The site on bacterial cytidine deaminase poses a mixed chemical problem. Its helices present acidic and amide side chains, which are costly to strip of water, while a neighbouring strand offers nonpolar side chains and backbone hydrogen-bonding groups. A binder has to accommodate both kinds of surface.

Target sequence: MEDELIQAAQEACKFSYSPYSNFSVGAAILTEDDQIFTGTNVENASLGLTMCAERVAVFNALSHGHRKFKLLAVYTPTDIPVYPCGACLQVISEFCDNLTIIIAWKRGKLRTTLNTLLTHPFRGEA

The binder is a 126-residue nanobody with this starting sequence: QVQLVESGGALVQPGGSLRLSCAASGFSVRLNVMRWYRQAPGKEREWVAAISGIDGTTTYEDSVKGRFTISRDDARNTVYLQMNSLKPEDTAVYYCAARVLRPLGPYIYVLSGMHWGQGTQVTVSS

Folding the sequences together gives this model.
């Protein structure tokens, strides 16, 4: 399952719109019913409007009515691991308690979890 | 239709070499994770090797590392298992297998169940 999800994330990288950073990211999220939704980063000239691959994949799944997830894979064509940014982790935490996350790059892969990467997500309480 | 057809199994002496082939149809070996399994008489089917990703990343079961090499020919849609330094414990039926990523639309996939070939017999005896 993990390797197939990583391959889907790699395929998604091909469609990256990253003219400002030249940094492509692909993501694939696996639903409870074994559907795979992918995404890739879409940059904007106003860099604060850039949408990360992880968020595109999650929003793709959500907009098709899926809210329960088993696994997220994130692929970067880099020589070192690149982790999801805090914004992406916060968005994912809205819908998941402790999602398993696979970080994959040219030289390897590693397994981690949402709670390991974001220990105190914002909950919106006063 | 997804089909996997193995060939190249034979009787060989200990220390010998064989190359197994798996011809695939109905999907692309480049775009899917391809695996070899084996099943010795009276034993459970066990994983041997995998090749995945656009760059052809390979992994191996510990007992075959350094002796077996998985590869693929994208143009012929074929996967190979080069087996060197064969031992009597390598005697088994060898199977090619894949779970196929089936597109439902742009950026959406369903992962199939495992597809198996018919197997090819490898026998290592003096």
């Amino acid at each position: 399952m993990e390797d197939e999800l990583i391959q889907a994330a790699q395929e998604a990288c091909k469609f990256s719109y990253s003219p400002y950073s030249n940094f492509s990211v692909g993501a694939a999220i696996l639903t409870e019913d074994d559907q795979i939704f992918t995404g890739t980063n879409v940059e904007n000239a106003s860099l604060g409007l850039t949408m990360c691959a992880e968020r595109v994949a999650v929003f793709n799944a959500l907009s098709h009515g899926h809210r329960k997830f088993k696994l997220l894979a994130v692929y970067t064509p880099t020589d070192i691991p690149v982790y999801p940014c805090g914004a992406c982790l916060q968005v994912i935490s809205e819908f998941c308690d402790n999602l398993t996350i696979i970080i994959a790059w040219k030289r390897g892969k590693l397994r981690t979890t949402l709670n390991t990467l974001l220990t105190h997500p914002f909950r919106g309480e006063a | 239709q997804v089909q996997l057809v193995e060939s190249g199994g034979a009787l060989v002496q200990p220390g010998g070499s064989l190359r197994l082939s798996c011809a695939a149809s109905g999907f692309s070996v480049r775009l899917n994770v391809m695996r070899w399994y084996r099943q010795a008489p009276g034993k459970e089917r066990e994983w041997v090797a995998a090749i995945s990703g656009i760059d052809g990343t390979t992994t191996y079961e510990d007992s075959v590392k350094g002796r077996f090499t998985i590869s693929r020919d994208d143009a012929r849609n074929t996967v190979y298992l080069q087996m060197n330094s064969l031992k009597p414990e390598d005697t088994a039926v060898y199977y090619c297998a894949a779970r196929v990523l089936r597109p439902l639309g742009p950026y959406i996939y369903v992962l199939s169940g495992m597809h198996w070939g018919q197997g090819t017999q490898v026998t290592v005896s003096s």

All structures and outcomes are computed rather than measured, with each change judged from a prediction of the interface. Numbering is sequential along each chain and follows no antibody scheme.

At the start, the binder's CDR1 and CDR2 loops face the target helix bearing D3, E4 and Q7, while CDR3 reaches this helix and also pairs with the strand at target I36 and T38. Each trial makes substitutions in the best binder so far, called the reference.

Trial 1 changes L to K at position 31 in CDR1, where leucine makes a backbone hydrogen bond to target Q7. The model says this strengthens the interface, and K31 enters the reference. The lysine only grazes target Q7 and E11, while binder L101 gains contact with Q7. A positive charge near the acidic E11 may explain the gain.

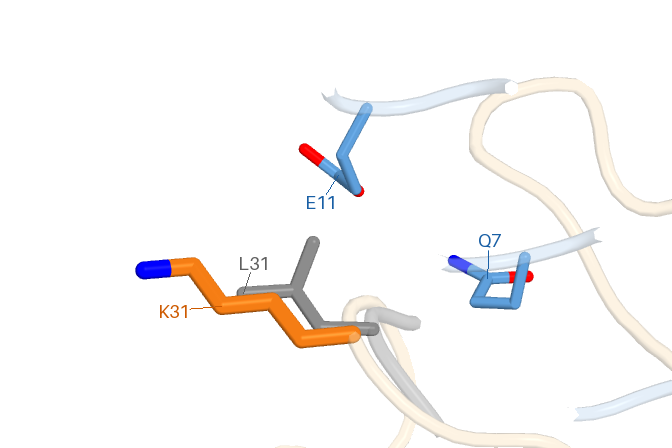
L to K at position 31 near target Q7 and E11, with the old side chain gray, the new one orange and target residues blue. Here and below, any dashes link polar atoms that lie close in one sampled model; only those that persist from model to model count as bonds in the text.

Trial 2 combines Y to M at position 107 with L to R at position 111, both in CDR3. Y107 rests against target F15 and bonds through its backbone to T38 and N60, while L111 lies against target M1 and E4. Under this pair, predicted binding is far worse, and neither is kept. The model cannot place the binder reliably, so neither substitution can be singled out.

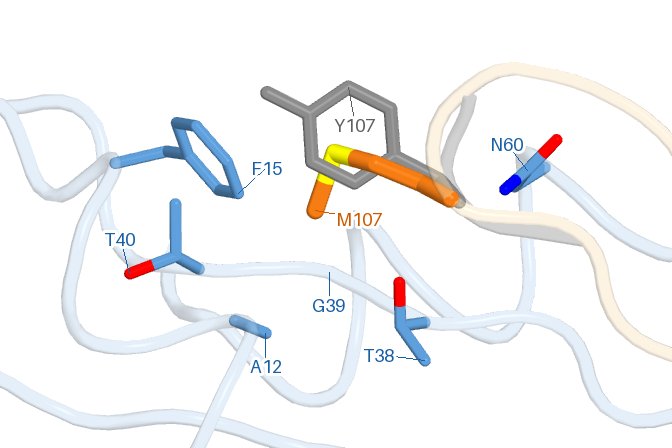
Y to M at position 107, with target F15, T38 and N60.

Trial 3 changes L to K at position 101, a CDR3 residue touching target Q7. Predicted affinity stands about level with that of the reference, which keeps L101. The lysine hydrogen-bonds to Q7 and meets target I36, but binder G53 loses its bond to Q7 and binder I54 leaves target K14. Gains and losses plausibly cancel.

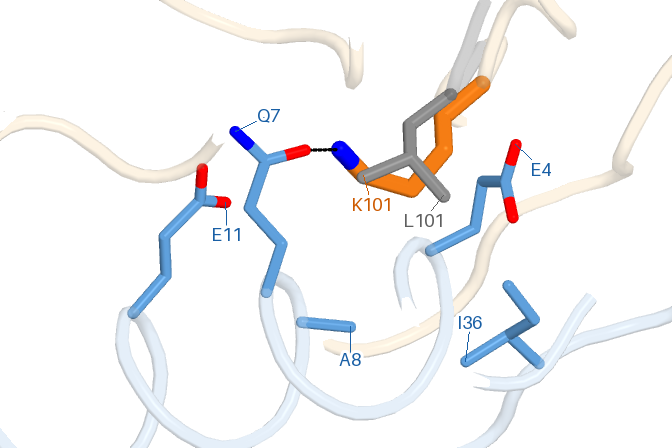
L to K at position 101, with target E4, Q7 and I36.

Trial 4 changes K to Y at position 31, where lysine lightly touches target Q7 and E11. Once this is made, the modelled interaction is severely undermined, and K31 stays. No dependable binding geometry emerges. The ring may be too bulky here, and it also gives up the positive charge.

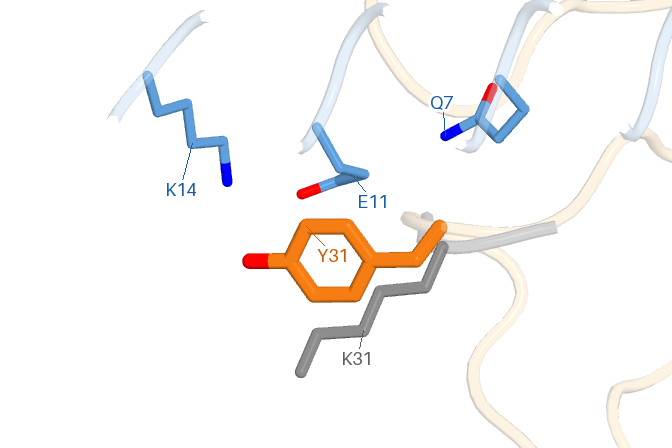
K to Y at position 31, overlaid on the reference pose beside target Q7, E11 and K14.

Trial 5 changes Y to L at position 109 in CDR3. The tyrosine covers target A8, I36 and T38, and its backbone pairs with that of I36. Given this substitution, predicted binding drops, so Y109 remains. Leucine preserves the backbone bond and the contacts with A8 and I36 but misses T38, suggesting that it covers the patch less fully than a ring does.

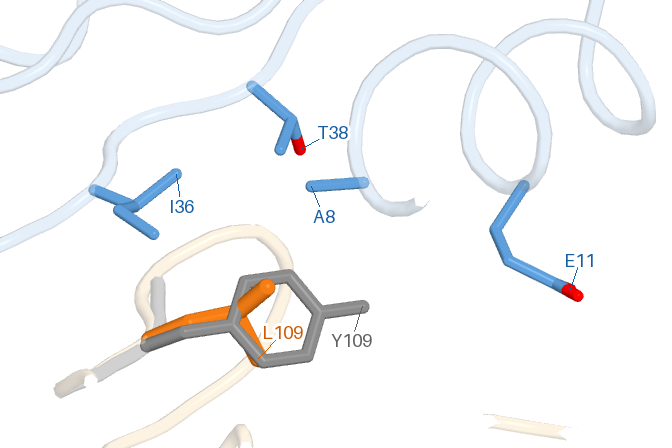
Y to L at position 109, with target A8, I36 and T38.

Trial 6 changes Y to N at position 109, replacing the same ring over target A8, I36 and T38. The model says this greatly weakens the interface, and the reference is unchanged. The complex has no reliable predicted arrangement. Asparagine is probably too small and polar for this largely nonpolar patch.

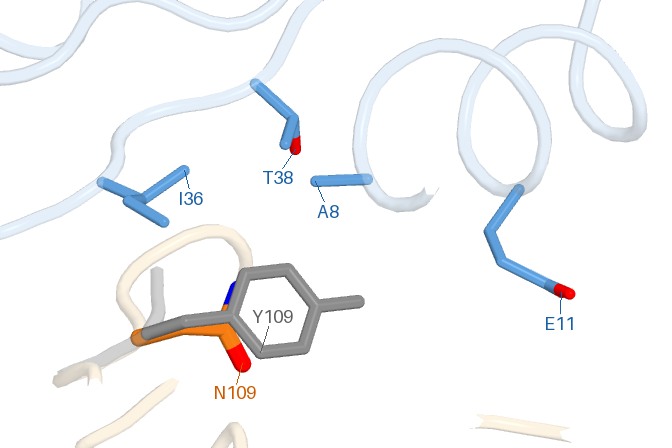
Y to N at position 109, with target A8, I36 and T38.

Trial 7 pairs L to Q at position 101 with I to W at position 108. In CDR3, L101 touches target Q7, and I108 sits against target F37 and H64. Under these substitutions, computed binding is much worse, and both are dropped. The binder's placement is uncertain. Crowding by tryptophan is plausible, but its effect cannot be separated from that of glutamine.

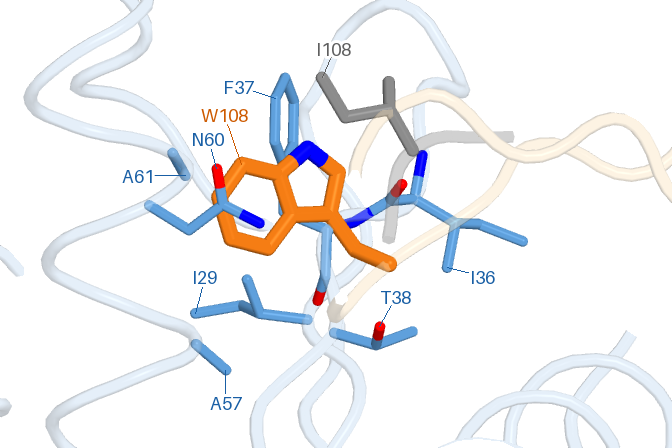
I to W at position 108, overlaid on the reference pose near target I36, F37 and N60.

Trial 8 makes S to V at position 52 in CDR2 and Y to R at position 107. S52 grazes target Q7, while Y107 contacts target F15 and bonds to T38 and N60. Expected affinity stands below that of the reference, which is retained. Valine reaches target D3, and arginine keeps the backbone bonds but leaves F15. Binder I54 and L101 also lose contact with target K14 and Q7, respectively, so the cost may be spread across loops.

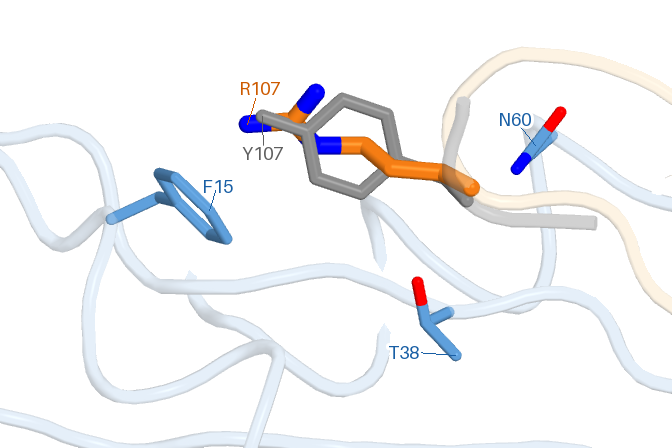
Y to R at position 107, with target F15, T38 and N60.

Trial 9 changes V to R at position 110, where the CDR3 valine makes only marginal contact with target D34 and Q35. Once this is made, the predicted interaction is strengthened, and R110 is carried forward. Arginine hydrogen-bonds to the backbone of target D33 and lies along Q35, which binder L104 now also touches. Its length and charge probably suit this acidic edge of the site.

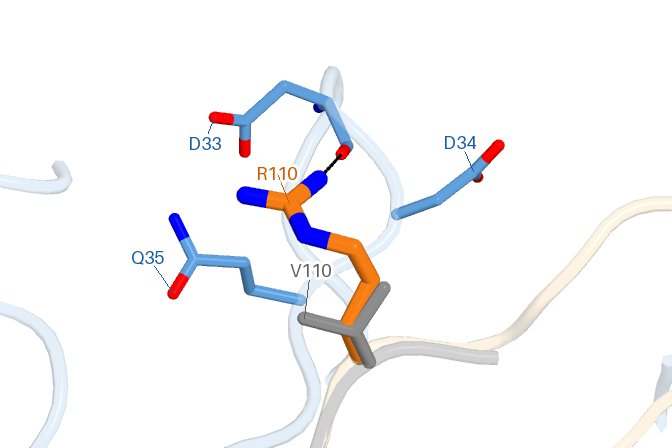
V to R at position 110, with target D33, D34 and Q35.

Trial 10 combines Y to G at position 107 with Y to F at position 109. In this reference, Y107 engages target T38 and N60 through its backbone, and Y109 covers target A8, I36 and T38. Given the pair, modelled binding stays roughly level, and the reference keeps both tyrosines. The backbone bonds persist at both positions, and phenylalanine still meets I36 and T38, though not A8. The side chain at 107 and the hydroxyl at 109 appear dispensable, at least together.

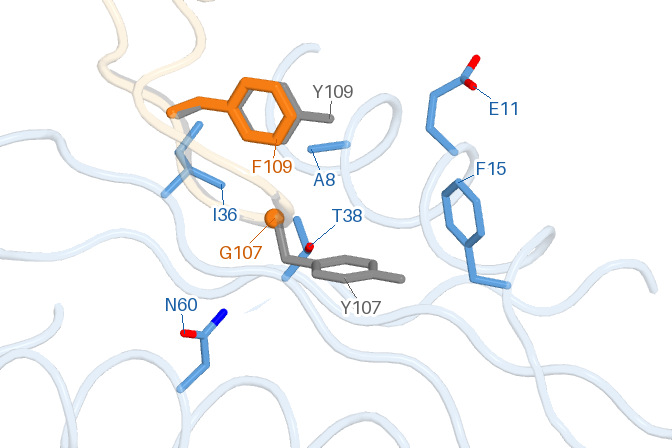
Y to G at position 107 and Y to F at position 109, with target A8, I36, T38 and N60.

Trial 11 makes K to L at position 31 and S to N at position 52, both of which lightly touch target Q7. The model says the pair weakens the interface, and it is set aside. Leucine regains its backbone bond to Q7 and asparagine bonds to target Q10, but binder I54, L101 and Y109 lose contact with target E11, Q7 and A8, respectively. The result agrees with the earlier preference for lysine, although N52 may contribute.

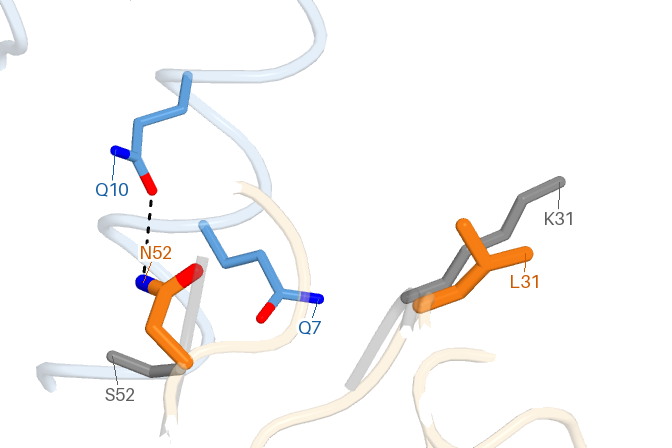
K to L at position 31 and S to N at position 52, with target Q7 and Q10.

Trial 12 changes R to V at position 35, where the CDR1 arginine forms a salt bridge with target E4. Under this substitution, predicted binding is far worse, and R35 stays. The model finds no convincing pose. A short, neutral side chain cannot pair with the carboxylate, which is the likely cause.

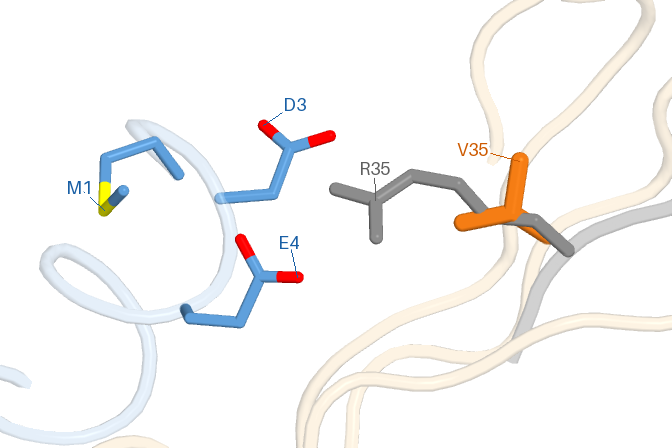
R to V at position 35, with target M1, D3 and E4.

Trial 13 joins K to D at position 31 with I to S at position 108. K31 skims target Q7, and I108 rests against target F37 and H64. Computed affinity stands below that of the reference, so neither is adopted. Aspartate brings a negative charge close to target E11, while serine keeps F37 but loses H64. Repulsion and reduced packing could each play a part.

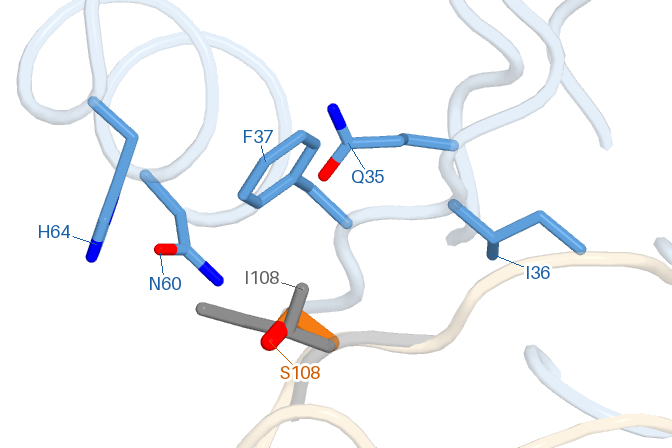
I to S at position 108, with target F37, N60 and H64.

Trial 14 changes V to T at position 33, a CDR1 residue lying against target D3 and E4. Once this is made, the predicted interaction is undermined, and V33 remains. Threonine scarcely reaches either residue, and other contacts shift, with binder G53 losing its bond to target Q7. Since the two side chains are similar in size, the position seems to prefer a methyl to a hydroxyl, despite its acidic neighbours.

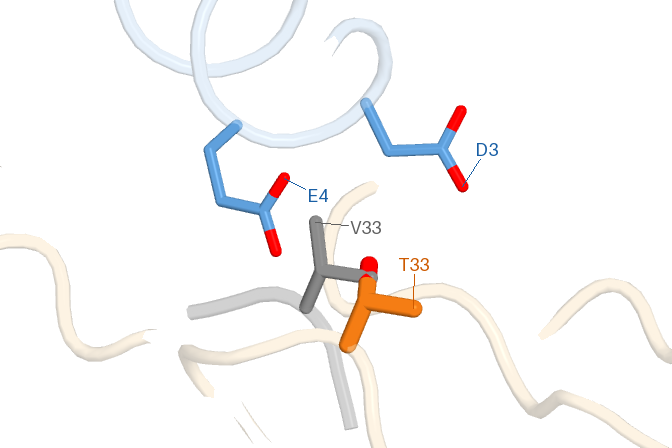
V to T at position 33, with target D3 and E4.

Trial 15 combines I to P at position 54 in CDR2 with Y to G at position 107. I54 contacts target E11 and K14, and the Y107 backbone bonds to target T38 and N60. Given these substitutions, predicted binding rises, and both enter the reference. Proline settles against target Q10, and glycine keeps the backbone bonds. Proline may help by stiffening CDR2, but neither substitution is tested alone, so the gain belongs to the pair.

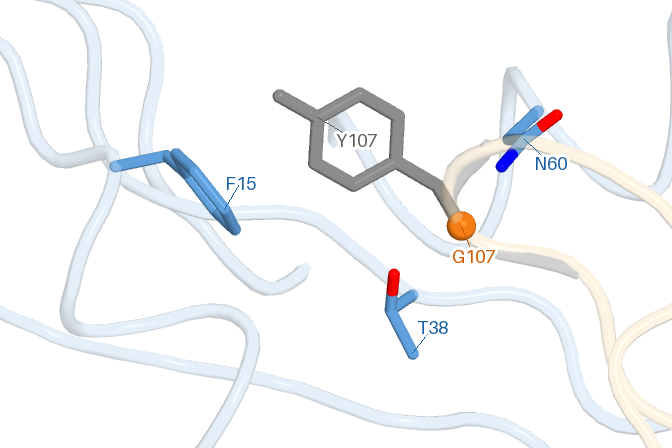
Y to G at position 107, with target F15, T38 and N60.

Trial 16 makes G to L at position 53 and L to H at position 101. Both residues engage target Q7, G53 through a backbone hydrogen bond and L101 through packing. The model says the pair sharply weakens the interface, and the reference holds. L53 touches Q7 without that bond, and H101 shifts to target E4. Binder D55 gains a bond to target Q10, while binder Y109 leaves target A8. Disruption around Q7 is a plausible cause, from either substitution or both.

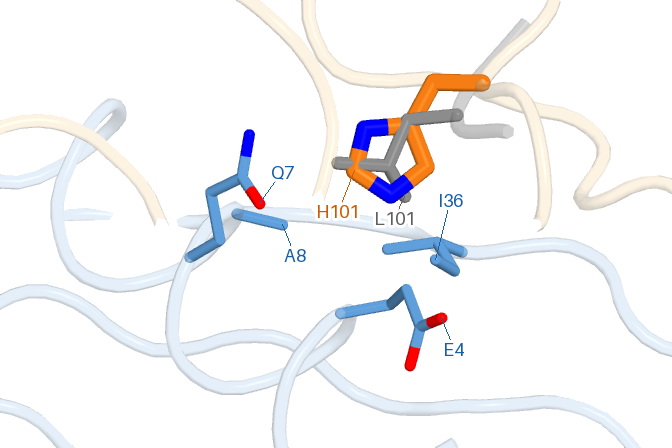
L to H at position 101, with target E4, Q7, A8 and I36.

Trial 17 changes Y to Q at position 109, where the ring spans target A8, I36 and T38. Under this substitution, expected binding is much worse, and Y109 is kept. Glutamine retains the backbone bond to I36 but none of the packing, which suggests that backbone pairing alone is insufficient here.

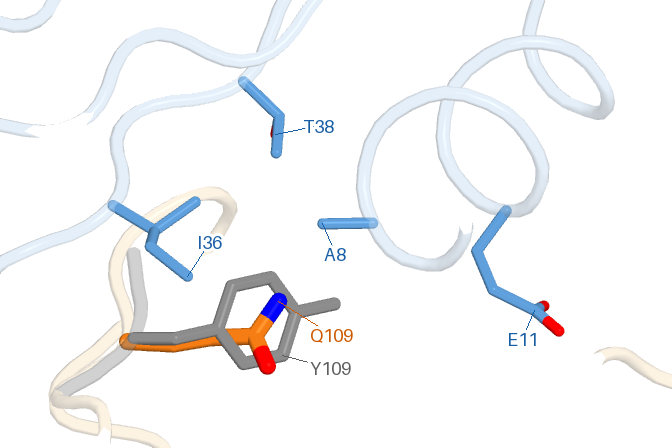
Y to Q at position 109, with target A8, I36 and T38.

Trial 18 changes R to A at position 35, the salt-bridge partner of target E4. Predicted affinity stands far below that of the reference, which keeps R35. As with valine, the binder cannot be positioned with confidence, again pointing to a need for the charge pair.

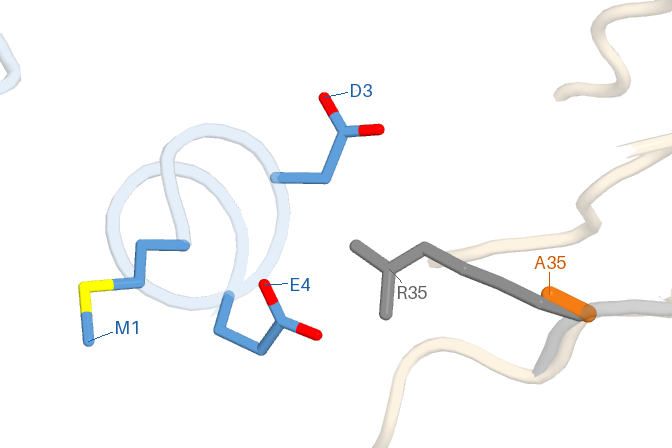
R to A at position 35, overlaid on the reference pose beside target M1, D3 and E4.

The best design overall comes from trial 15 and differs from the start by K31, P54, G107 and R110. Its interface is modelled with confidence, and its predicted binding is far better than that of the starting design.

Final sequence: QVQLVESGGALVQPGGSLRLSCAASGFSVRKNVMRWYRQAPGKEREWVAAISGPDGTTTYEDSVKGRFTISRDDARNTVYLQMNSLKPEDTAVYYCAARVLRPLGPGIYRLSGMHWGQGTQVTVSS

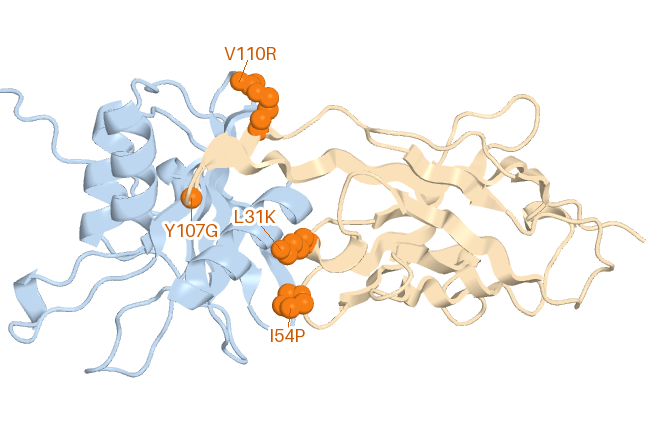
The final complex, with the target pale blue, the binder pale orange and side chains that differ from the start as orange spheres.

Against the target's first helix, the predictions favor binder R35 to pair with target E4, and a nonpolar valine at 33 against target D3 and E4. Binder G53 and L101 engage target Q7, P54 meets target Q10, and R99 and L111 cover target M1 and E4, though the individual value of these contacts is less certain. Lysine is the best residue tried at 31, and arginine improves on valine at 110. Neither is among the main contacts of the final model, so they may act partly through attraction to nearby acidic residues.

Along the target strand, the predictions favor backbone pairing from binder positions 107, 109 and 111 to target T38, I36 and D34, respectively. Glycine suffices at 107, whereas 109 does best with an aromatic ring, and isoleucine at 108 supplies packing against target F37 and H64. The changes to avoid are small neutral residues at 35, amides or leucine at 109, threonine at 33 and tyrosine at 31. Aspartate at 31 and the replacements tried at 52, 53, 108 and 111 also look unfavorable, but that evidence comes only from paired substitutions.